# Mutating a nanobody against a DUF86 protein

A proline sits within a helix of the target, a DUF86 domain-containing protein from Bacillota. Its ring offers a small nonpolar surface in a largely helical site that mixes hydrophobic and charged side chains. Every structure and binding outcome here is computed, and none has been measured.

Target sequence: MSKIEWEVLQEKLAALLQYYKELKTLEGITWEEYSQNYLYKRAVERLIQLMVEVATDINNMLLKSLGKGPTPDYFSSFVELAEAGVIPMDFALEIAPSTGLRNVIVHEYQKLDDRIVYASIKKTLTYYFRYLQLITDYVNSLK

Starting nanobody: EVQLVESGGGLVQAGGSLRLSCVASGIKVSDSKLAWYRQPPGNERDWVATIAARVTEYADSVKGRFTVSRDNAKNTLYLQMNSLEPEDTATYYCWDGWLDIWGQGTLVTVSS

Here is the predicted structure of the unmutated complex.
């Protein structure tokens, strides 16, 4: 991986960590607070979207560095990363469906169930913190 | 609205076959970790099979007899059940692992 590609990768990891921290501040809100405050709804929706998109960028950068082509969709980027040995397959199959939630948020907003998005806050935090750990471990192993 | 709707259950003789369907709306089955569970009468819900990407997994009790699959164009998850036994009698549910949503279930009764 070139020096410039390495720097971009580090910037994306930092961005993902920052989005994680921002979403973490919202972990303790109640359903009543969430459902009555459109600002919480927009923030959670946008943070989930950004976290999934940045992770997909990271996935494709790492796959490119391993001589693999871009993946056809966000879901596949996690699966192919696991096939390449960067993350465990069982973990990839747990986190990859977050891309389905992102797709509903972005493309199917009329069908978006606010209670599903609210319930996803804790799950997103859990899986994306673990993702950050796994990617950091992998990247450190390359040094 | 995100929904999962099962169908295809019914009464079948031991040794017979059934194919269950789970039609999804509001999500794409191609972007999902989906599973079949079953609840035998008077018992807890037991895991049967999971599909995510190209990976399938099965409970030991159904390996070699049941096959999970999906049709992305029809947005439908399937469970093909062969060599049915009376112990397979249950209400069968499909489940989305990320959203934690369930269908309403479809009853399968296997008579001896």
């Amino acid at each position: 991986m070139s020096k410039i590609e390495w720097e971009v990768l580090q910037e994306k990891l930092a961005a993902l960590l920052q989005y994680y921290k921002e979403l973490k501040t919202l972990e303790g809100i109640t359903w009543e607070e969430y459902s009555q405050n459109y600002l919480y709804k927009r923030a959670v929706e946008r943070l989930i979207q950004l976290m999934v998109e940045v992770a997909t960028d990271i996935n494709n950068m790492l796959l490119k560095s391993l001589g693999k082509g871009p993946t056809p969709d966000y879901f596949s980027s996690f699966v192919e990363l696991a096939e390449a040995g960067v993350i465990p397959m069982d973990f990839a199959l747990e986190i990859a469906p977050s891309t389905g939630l992102r797709n509903v948020i972005v493309h199917e907003y009329q069908k978006l169930d606010d209670r599903i998005v609210y319930a996803s806050i804790k799950k997103t935090l859990t899986y994306y913190f673990r993702y950050l750990q796994l990617i950091t471990d992998y990247v450190n192993s390359l040094k | 609205e995100v929904q999962l709707v099962e169908s295809g259950g019914g009464l079948v003789q031991a040794g017979g076959s059934l194919r269950l369907s789970c039609v999804a709306s509001g999500i794409k089955v191609s972007d999902s970790k989906l599973a079949w569970y079953r609840q035998p009468p008077g018992n807890e819900r037991d895991w049967v099979a999971t599909i995510a990407a190209r990976v399938t997994e099965y409970a030991d009790s159904v390996k070699g007899r049941f096959t999970v699959s999906r049709d992305n164009a029809k947005n439908t998850l399937y469970l093909q059940m062969n060599s049915l036994e009376p112990e397979d009698t249950a209400t069968y549910y499909c489940w989305d692992g990320w959203l934690d949503i369930w269908g309403q279930g479809t009853l399968v009764t296997v008579s001896s």

Numbering is sequential along each chain, with no antibody scheme applied. In the starting binder, W98 of CDR3 lies against target P97, S98, L101, K123, T124 and Y127, while framework V2 and CDR3 L99 meet target I116. CDR2 covers target F75, V79 and L93. Binder K33 and R54 form salt bridges with target E94 and E83, respectively.

## R to K at position 54, W to F at position 98

The variant with R to K at position 54 and W to F at position 98 is predicted to bind on par with the starting design, which stays in place. The shorter lysine loses the salt bridge to target E83. Phenylalanine keeps most of the tryptophan's contacts, trading packing on target K123 and T124 for S120, and binder I101 gains target I116. Losses and gains may cancel.

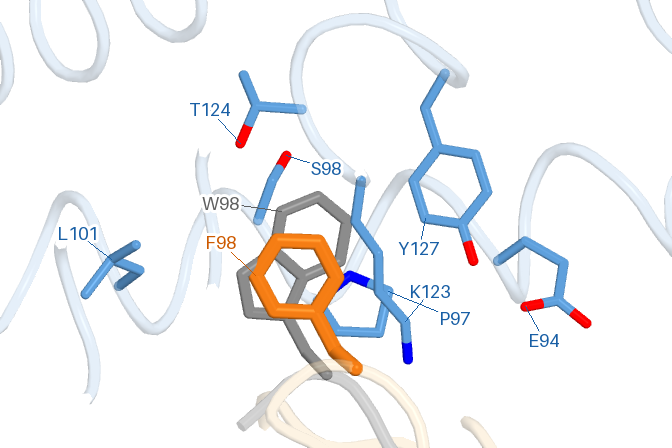
W to F at position 98 near target P97, L101 and Y127, with the old side chain gray, the new one orange and target residues blue. These views use one predicted model apiece and draw its polar contacts as dashes; the text follows the consensus of the predictions, so the two can differ.

## D to M at position 31, W to Y at position 98

With D to M at position 31 and W to Y at position 98, the starting design is expected to be outperformed. In CDR1, methionine gives up a hydrogen bond to target N103 but packs against it, G100 and now F75. Tyrosine preserves the aromatic packing and adds a hydrogen bond to target T124. Binder L99 and I101 also gain target L101 and I116, respectively. Either mutation could be responsible, and both carry forward.

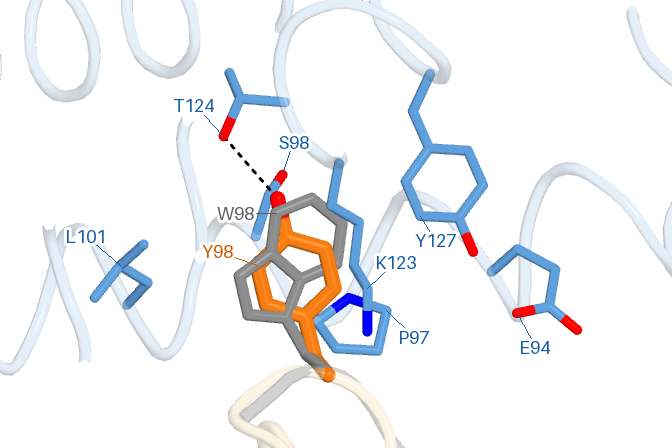
W to Y at position 98 among target P97, L101, T124 and Y127.

## M to L at position 31, L to H at position 99

If the binder takes M to L at position 31 and L to H at position 99, it is predicted to bind far less strongly than the best design so far. No reliable complex emerges. Branched leucine may lack methionine's reach toward target F75, or polar histidine may suit target L101 and I116 poorly.

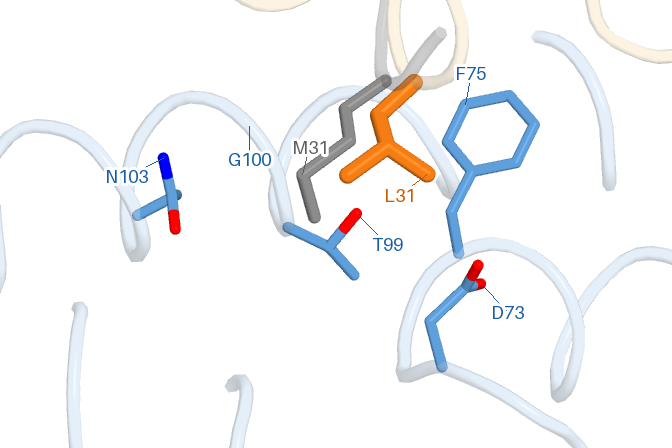
M to L at position 31, overlaid on the earlier pose near target F75, G100 and N103.

## A to V at position 52, G to A at position 97

For A to V at position 52 with G to A at position 97, modelled affinity is higher than that of the best design so far. Valine still meets target L93, and alanine retains the backbone hydrogen bond to target K123. Elsewhere, binder V2 gains a backbone-to-backbone hydrogen bond with target K111, and binder A53 rests on target F75 but leaves V79. Valine may fill space better, or alanine may stiffen CDR3. Both are kept.

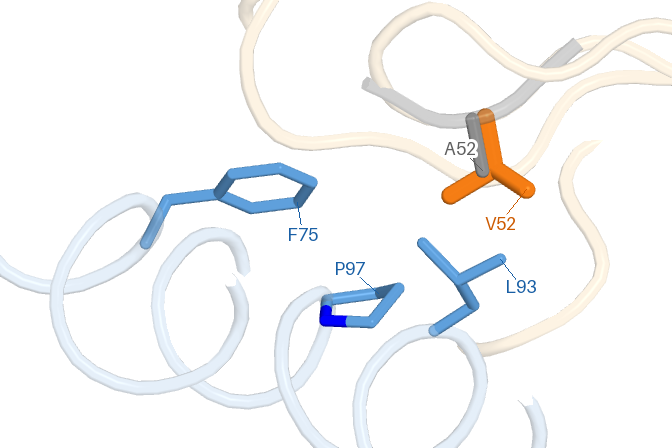
A to V at position 52 beside target F75, L93 and P97.

## I to L at position 27, A to I at position 53

The variant with I to L at position 27 and A to I at position 53 is expected to bind much more weakly than the best design so far. Position 27 in CDR1 loses its faint touch on target V104, while I53 extends from target F75 to V79 and L93. However, binder V2 separates from target K111, and binder M31 stops packing on target N103. Extra bulk in CDR2 may shift the whole binder.

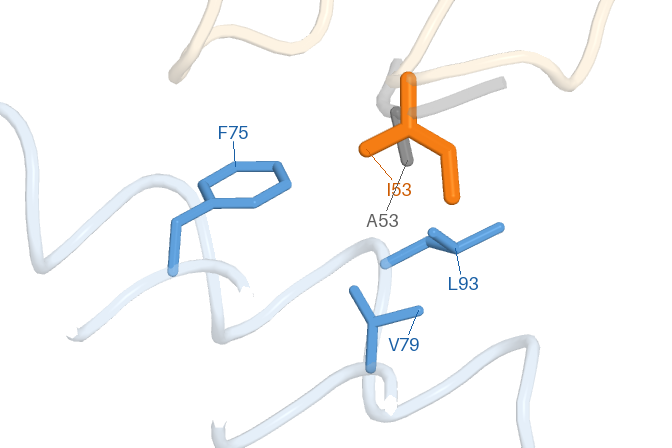
A to I at position 53 near target F75, V79 and L93.

## Y to D at position 98

With Y to D at position 98, the best design so far is predicted to remain much the better binder. The variant finds no dependable pose. Aspartate probably cannot replace the ring against target P97, L101 and Y127, and burying its charge would be costly.

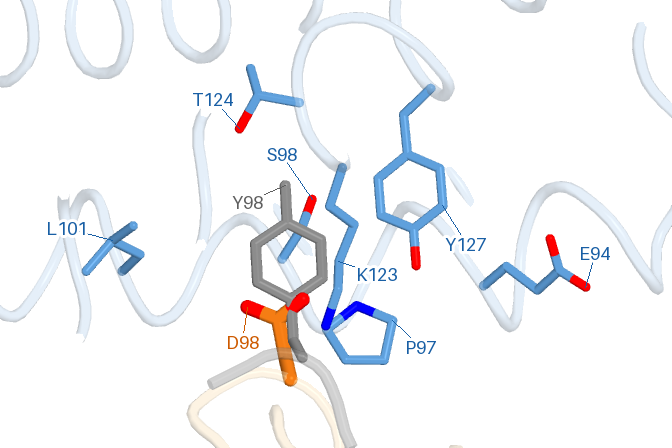
Y to D at position 98 among target P97, L101 and Y127.

## K to R at position 28, Y to R at position 98

Given K to R at position 28 and Y to R at position 98, the binder is expected to hold the target far less strongly. Its placement becomes uncertain. K28 in CDR1 only grazes target N103, so the likelier cause is exchanging a well-packed ring for a flexible, charged chain.

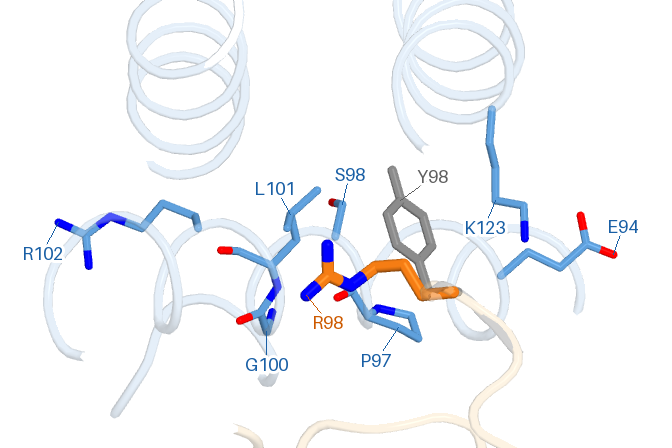
Y to R at position 98, overlaid on the earlier pose near target P97, L101 and K123.

## I to L at position 27, Y to T at position 98

Pairing I to L at position 27 with Y to T at position 98 puts computed affinity far below that of the best design so far. Leucine brushes target V104 as isoleucine does. Threonine keeps only packing on target P97 and the backbone bond to K123, and binder V2 loses its bond to target K111 and its packing on I116. Threonine seems too small to span the tyrosine's patch.

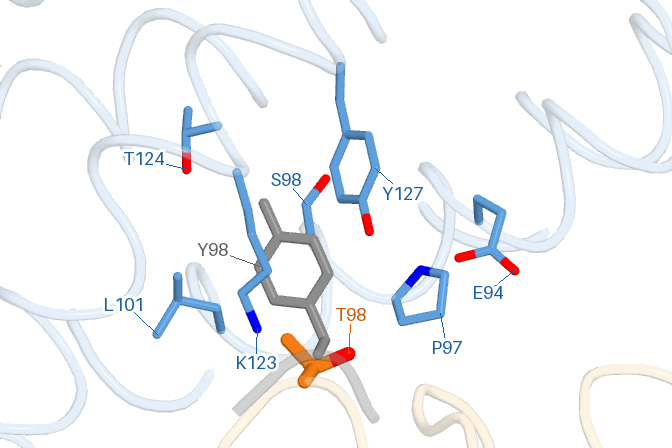
Y to T at position 98 near target P97, K123 and Y127.

## K to Q at position 28, V to I at position 52

The variant with K to Q at position 28 and V to I at position 52 is predicted to show much weaker binding. Glutamine gains a hydrogen bond to target N103, and isoleucine adds target F75 and P97 to L93. Yet binder V2 parts from target K111, and binder M31 no longer packs on target N103. The local gains apparently disturb the wider fit.

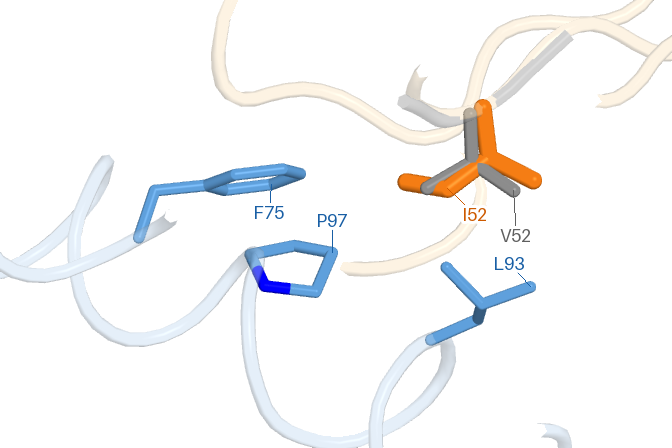
V to I at position 52 beside target F75, L93 and P97.

## L to W at position 99

If L to W at position 99 goes ahead, the best design so far is expected to stay well in front. Tryptophan meets the same target L101 and I116, but binder V2 loses both target K111 and I116. The large ring plausibly crowds the binder's N-terminus away.

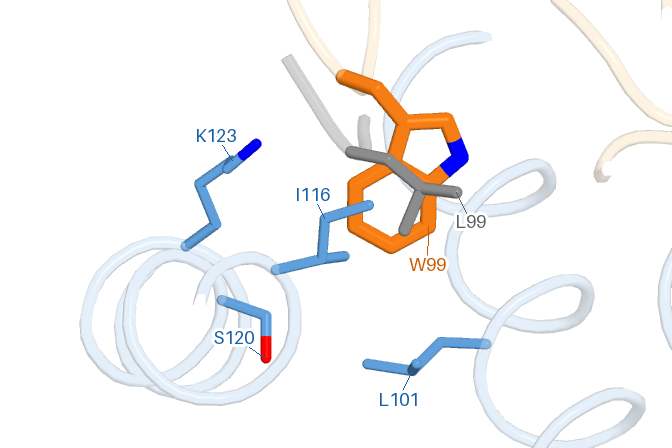
L to W at position 99 near target L101 and I116.

## V to W at position 52

With V to W at position 52, the binder is predicted to bind far less strongly. No convincing complex forms in the model, suggesting that the space beside target L93 cannot take so large a side chain.

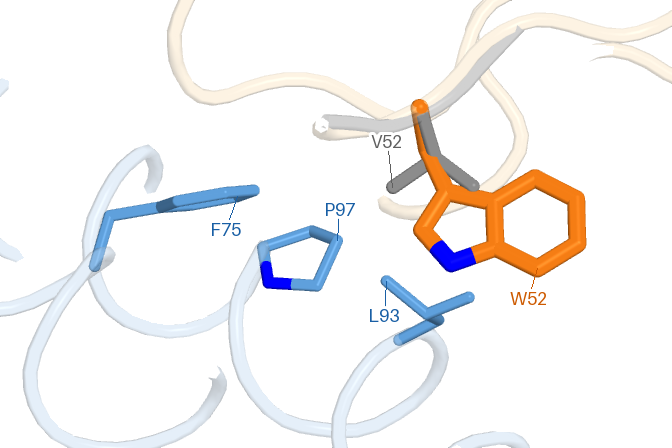
V to W at position 52, overlaid on the earlier pose near target F75, L93 and P97.

## Y to H at position 98

For Y to H at position 98, modelled affinity is much lower than that of the best design so far. Histidine retains target P97, S98, L101 and Y127, but loses packing on K123 and the hydrogen bond to T124. Binder V2 also leaves target I116. A smaller, more polar ring appears insufficient.

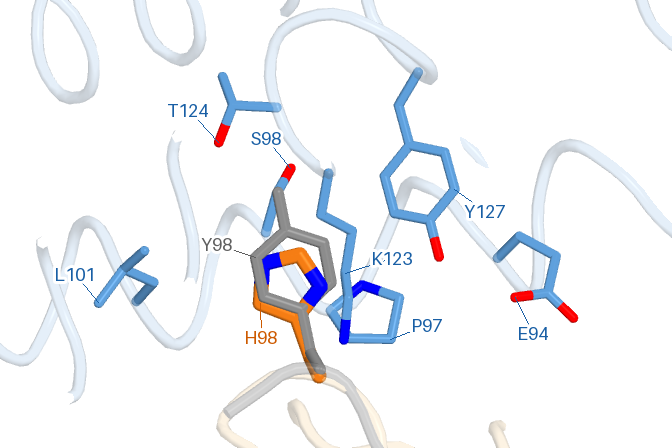
Y to H at position 98 among target P97, K123, T124 and Y127.

## Y to E at position 98, L to Y at position 99

The variant with Y to E at position 98 and L to Y at position 99 is expected to bind much more weakly. It has no reliable pose. Charge at 98 and bulk at 99 each echo an earlier setback, so either could be at fault.

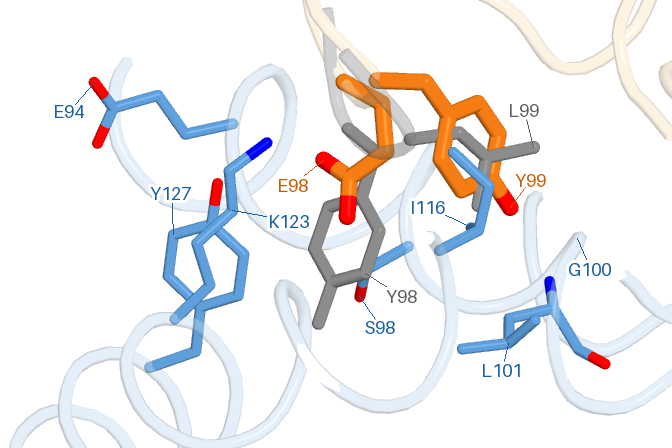
Y to E at position 98 and L to Y at position 99 near target L101, I116 and Y127.

## M to I at position 31, Y to L at position 98

Against M to I at position 31 with Y to L at position 98, the best design so far is predicted to be far the stronger binder. The variant cannot be placed with confidence. Both replacements are hydrophobic, so shape may matter: isoleucine is shorter than methionine, and leucine lacks tyrosine's flat face and hydroxyl.

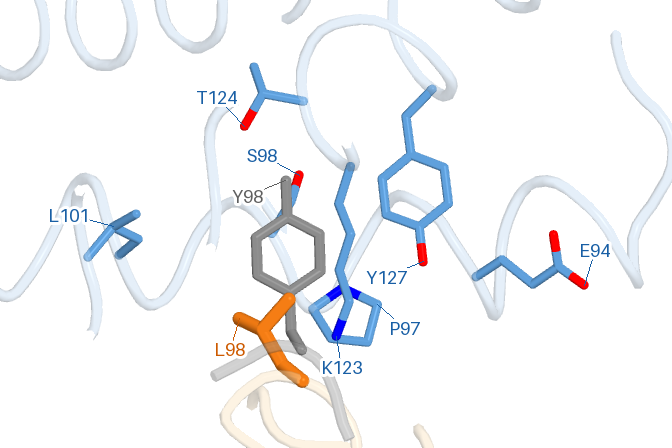
Y to L at position 98 among target P97, L101 and Y127.

## G to F at position 26

If the binder takes G to F at position 26, it is expected to bind more strongly than the best design so far. This CDR1 glycine only skims target V104, E108 and K111. Phenylalanine packs on E108 and K111, probably using the nonpolar stems of these charged side chains, and binder V2 gains target L112. This isolated mutation earns the credit and carries forward.

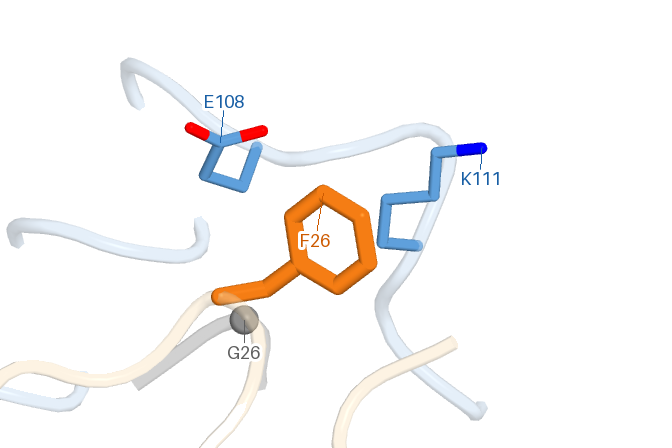
G to F at position 26 beside target E108 and K111.

## V to L at position 55, Y to L at position 98

With V to L at position 55 and Y to L at position 98, computed affinity falls far below that of the best design so far, which now includes F26. No trustworthy pose results. Losing the tyrosine is again the main suspect, though a larger residue against target L93 may contribute.

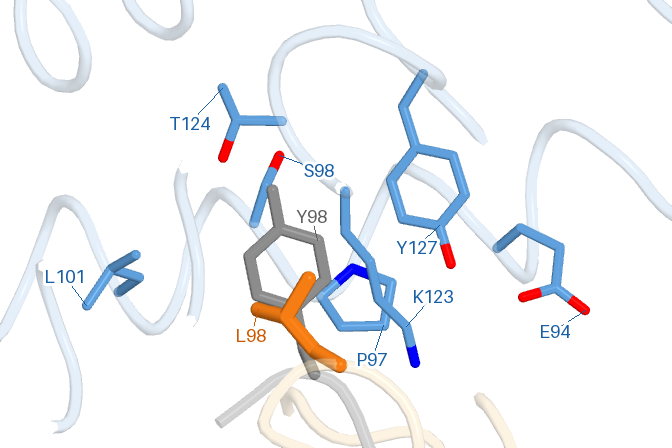
Y to L at position 98 near target L101, T124 and Y127.

## R to Q at position 54, L to A at position 99

The variant with R to Q at position 54 and L to A at position 99 is predicted to bind much more weakly, and its pose is unresolved. Neutral glutamine cannot form the salt bridge to target E83, and alanine probably leaves a gap beside target L101 and I116. Their effects cannot be separated.

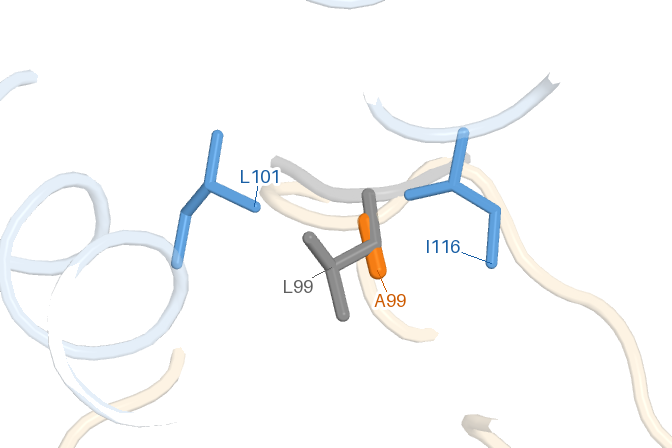
L to A at position 99, overlaid on the earlier pose near target L101 and I116.

## V to I at position 52, Y to F at position 98

With V to I at position 52 and Y to F at position 98, the best design so far is expected to remain the better binder. Phenylalanine keeps the ring's packing but lacks the hydroxyl to bond with target T124. Isoleucine adds target F75, while binder I27 loses target V104. The drop is less severe than with other replacements of Y98, consistent with the ring doing much of the work.

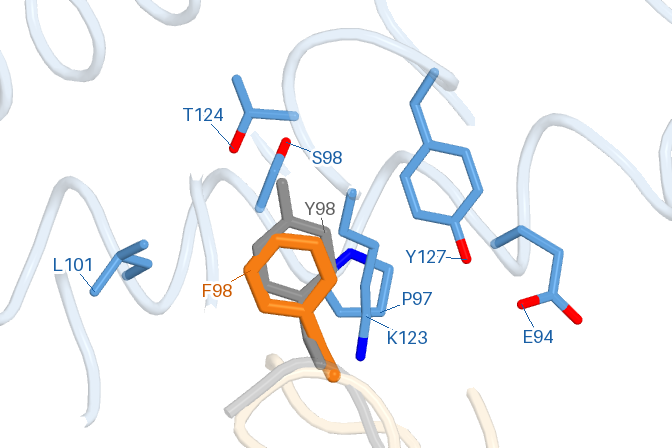
Y to F at position 98 among target P97, T124 and Y127.

## What the target wants

The best design overall carries F26, M31, V52, A97 and Y98. It has a confidently modelled interface and is predicted to bind far better than the starting nanobody.

Final nanobody: EVQLVESGGGLVQAGGSLRLSCVASFIKVSMSKLAWYRQPPGNERDWVATIVARVTEYADSVKGRFTVSRDNAKNTLYLQMNSLEPEDTATYYCWDAYLDIWGQGTLVTVSS

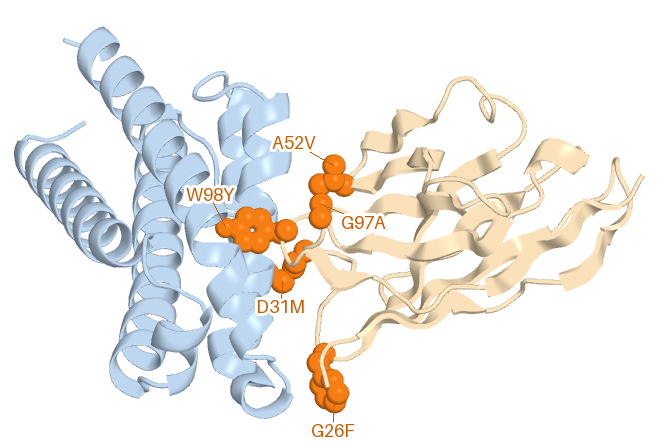
The final complex, with the target pale blue, the binder pale orange and side chains that differ from the start as orange spheres.

The predictions favor a large aromatic residue at binder position 98, covering target P97, L101 and Y127, preferably tyrosine with its hydrogen bond to T124. They also favor phenylalanine at 26 against target E108 and K111, and leucine at 99 against target L101 and I116. Methionine at 31, valine at 52 and alanine at 97 belong to the preferred combination, although each arrives with a partner mutation. The backbone bonds to target K123 and the salt bridges to target E94 and E83 persist, though the E83 bridge may be dispensable.

The models disfavor charged, small or non-aromatic residues at 98, tryptophan at 52 or 99, and, less certainly, isoleucine at 52 or 53. Extra local contacts tend not to pay when binder V2 loses its hold around target K111 and I116.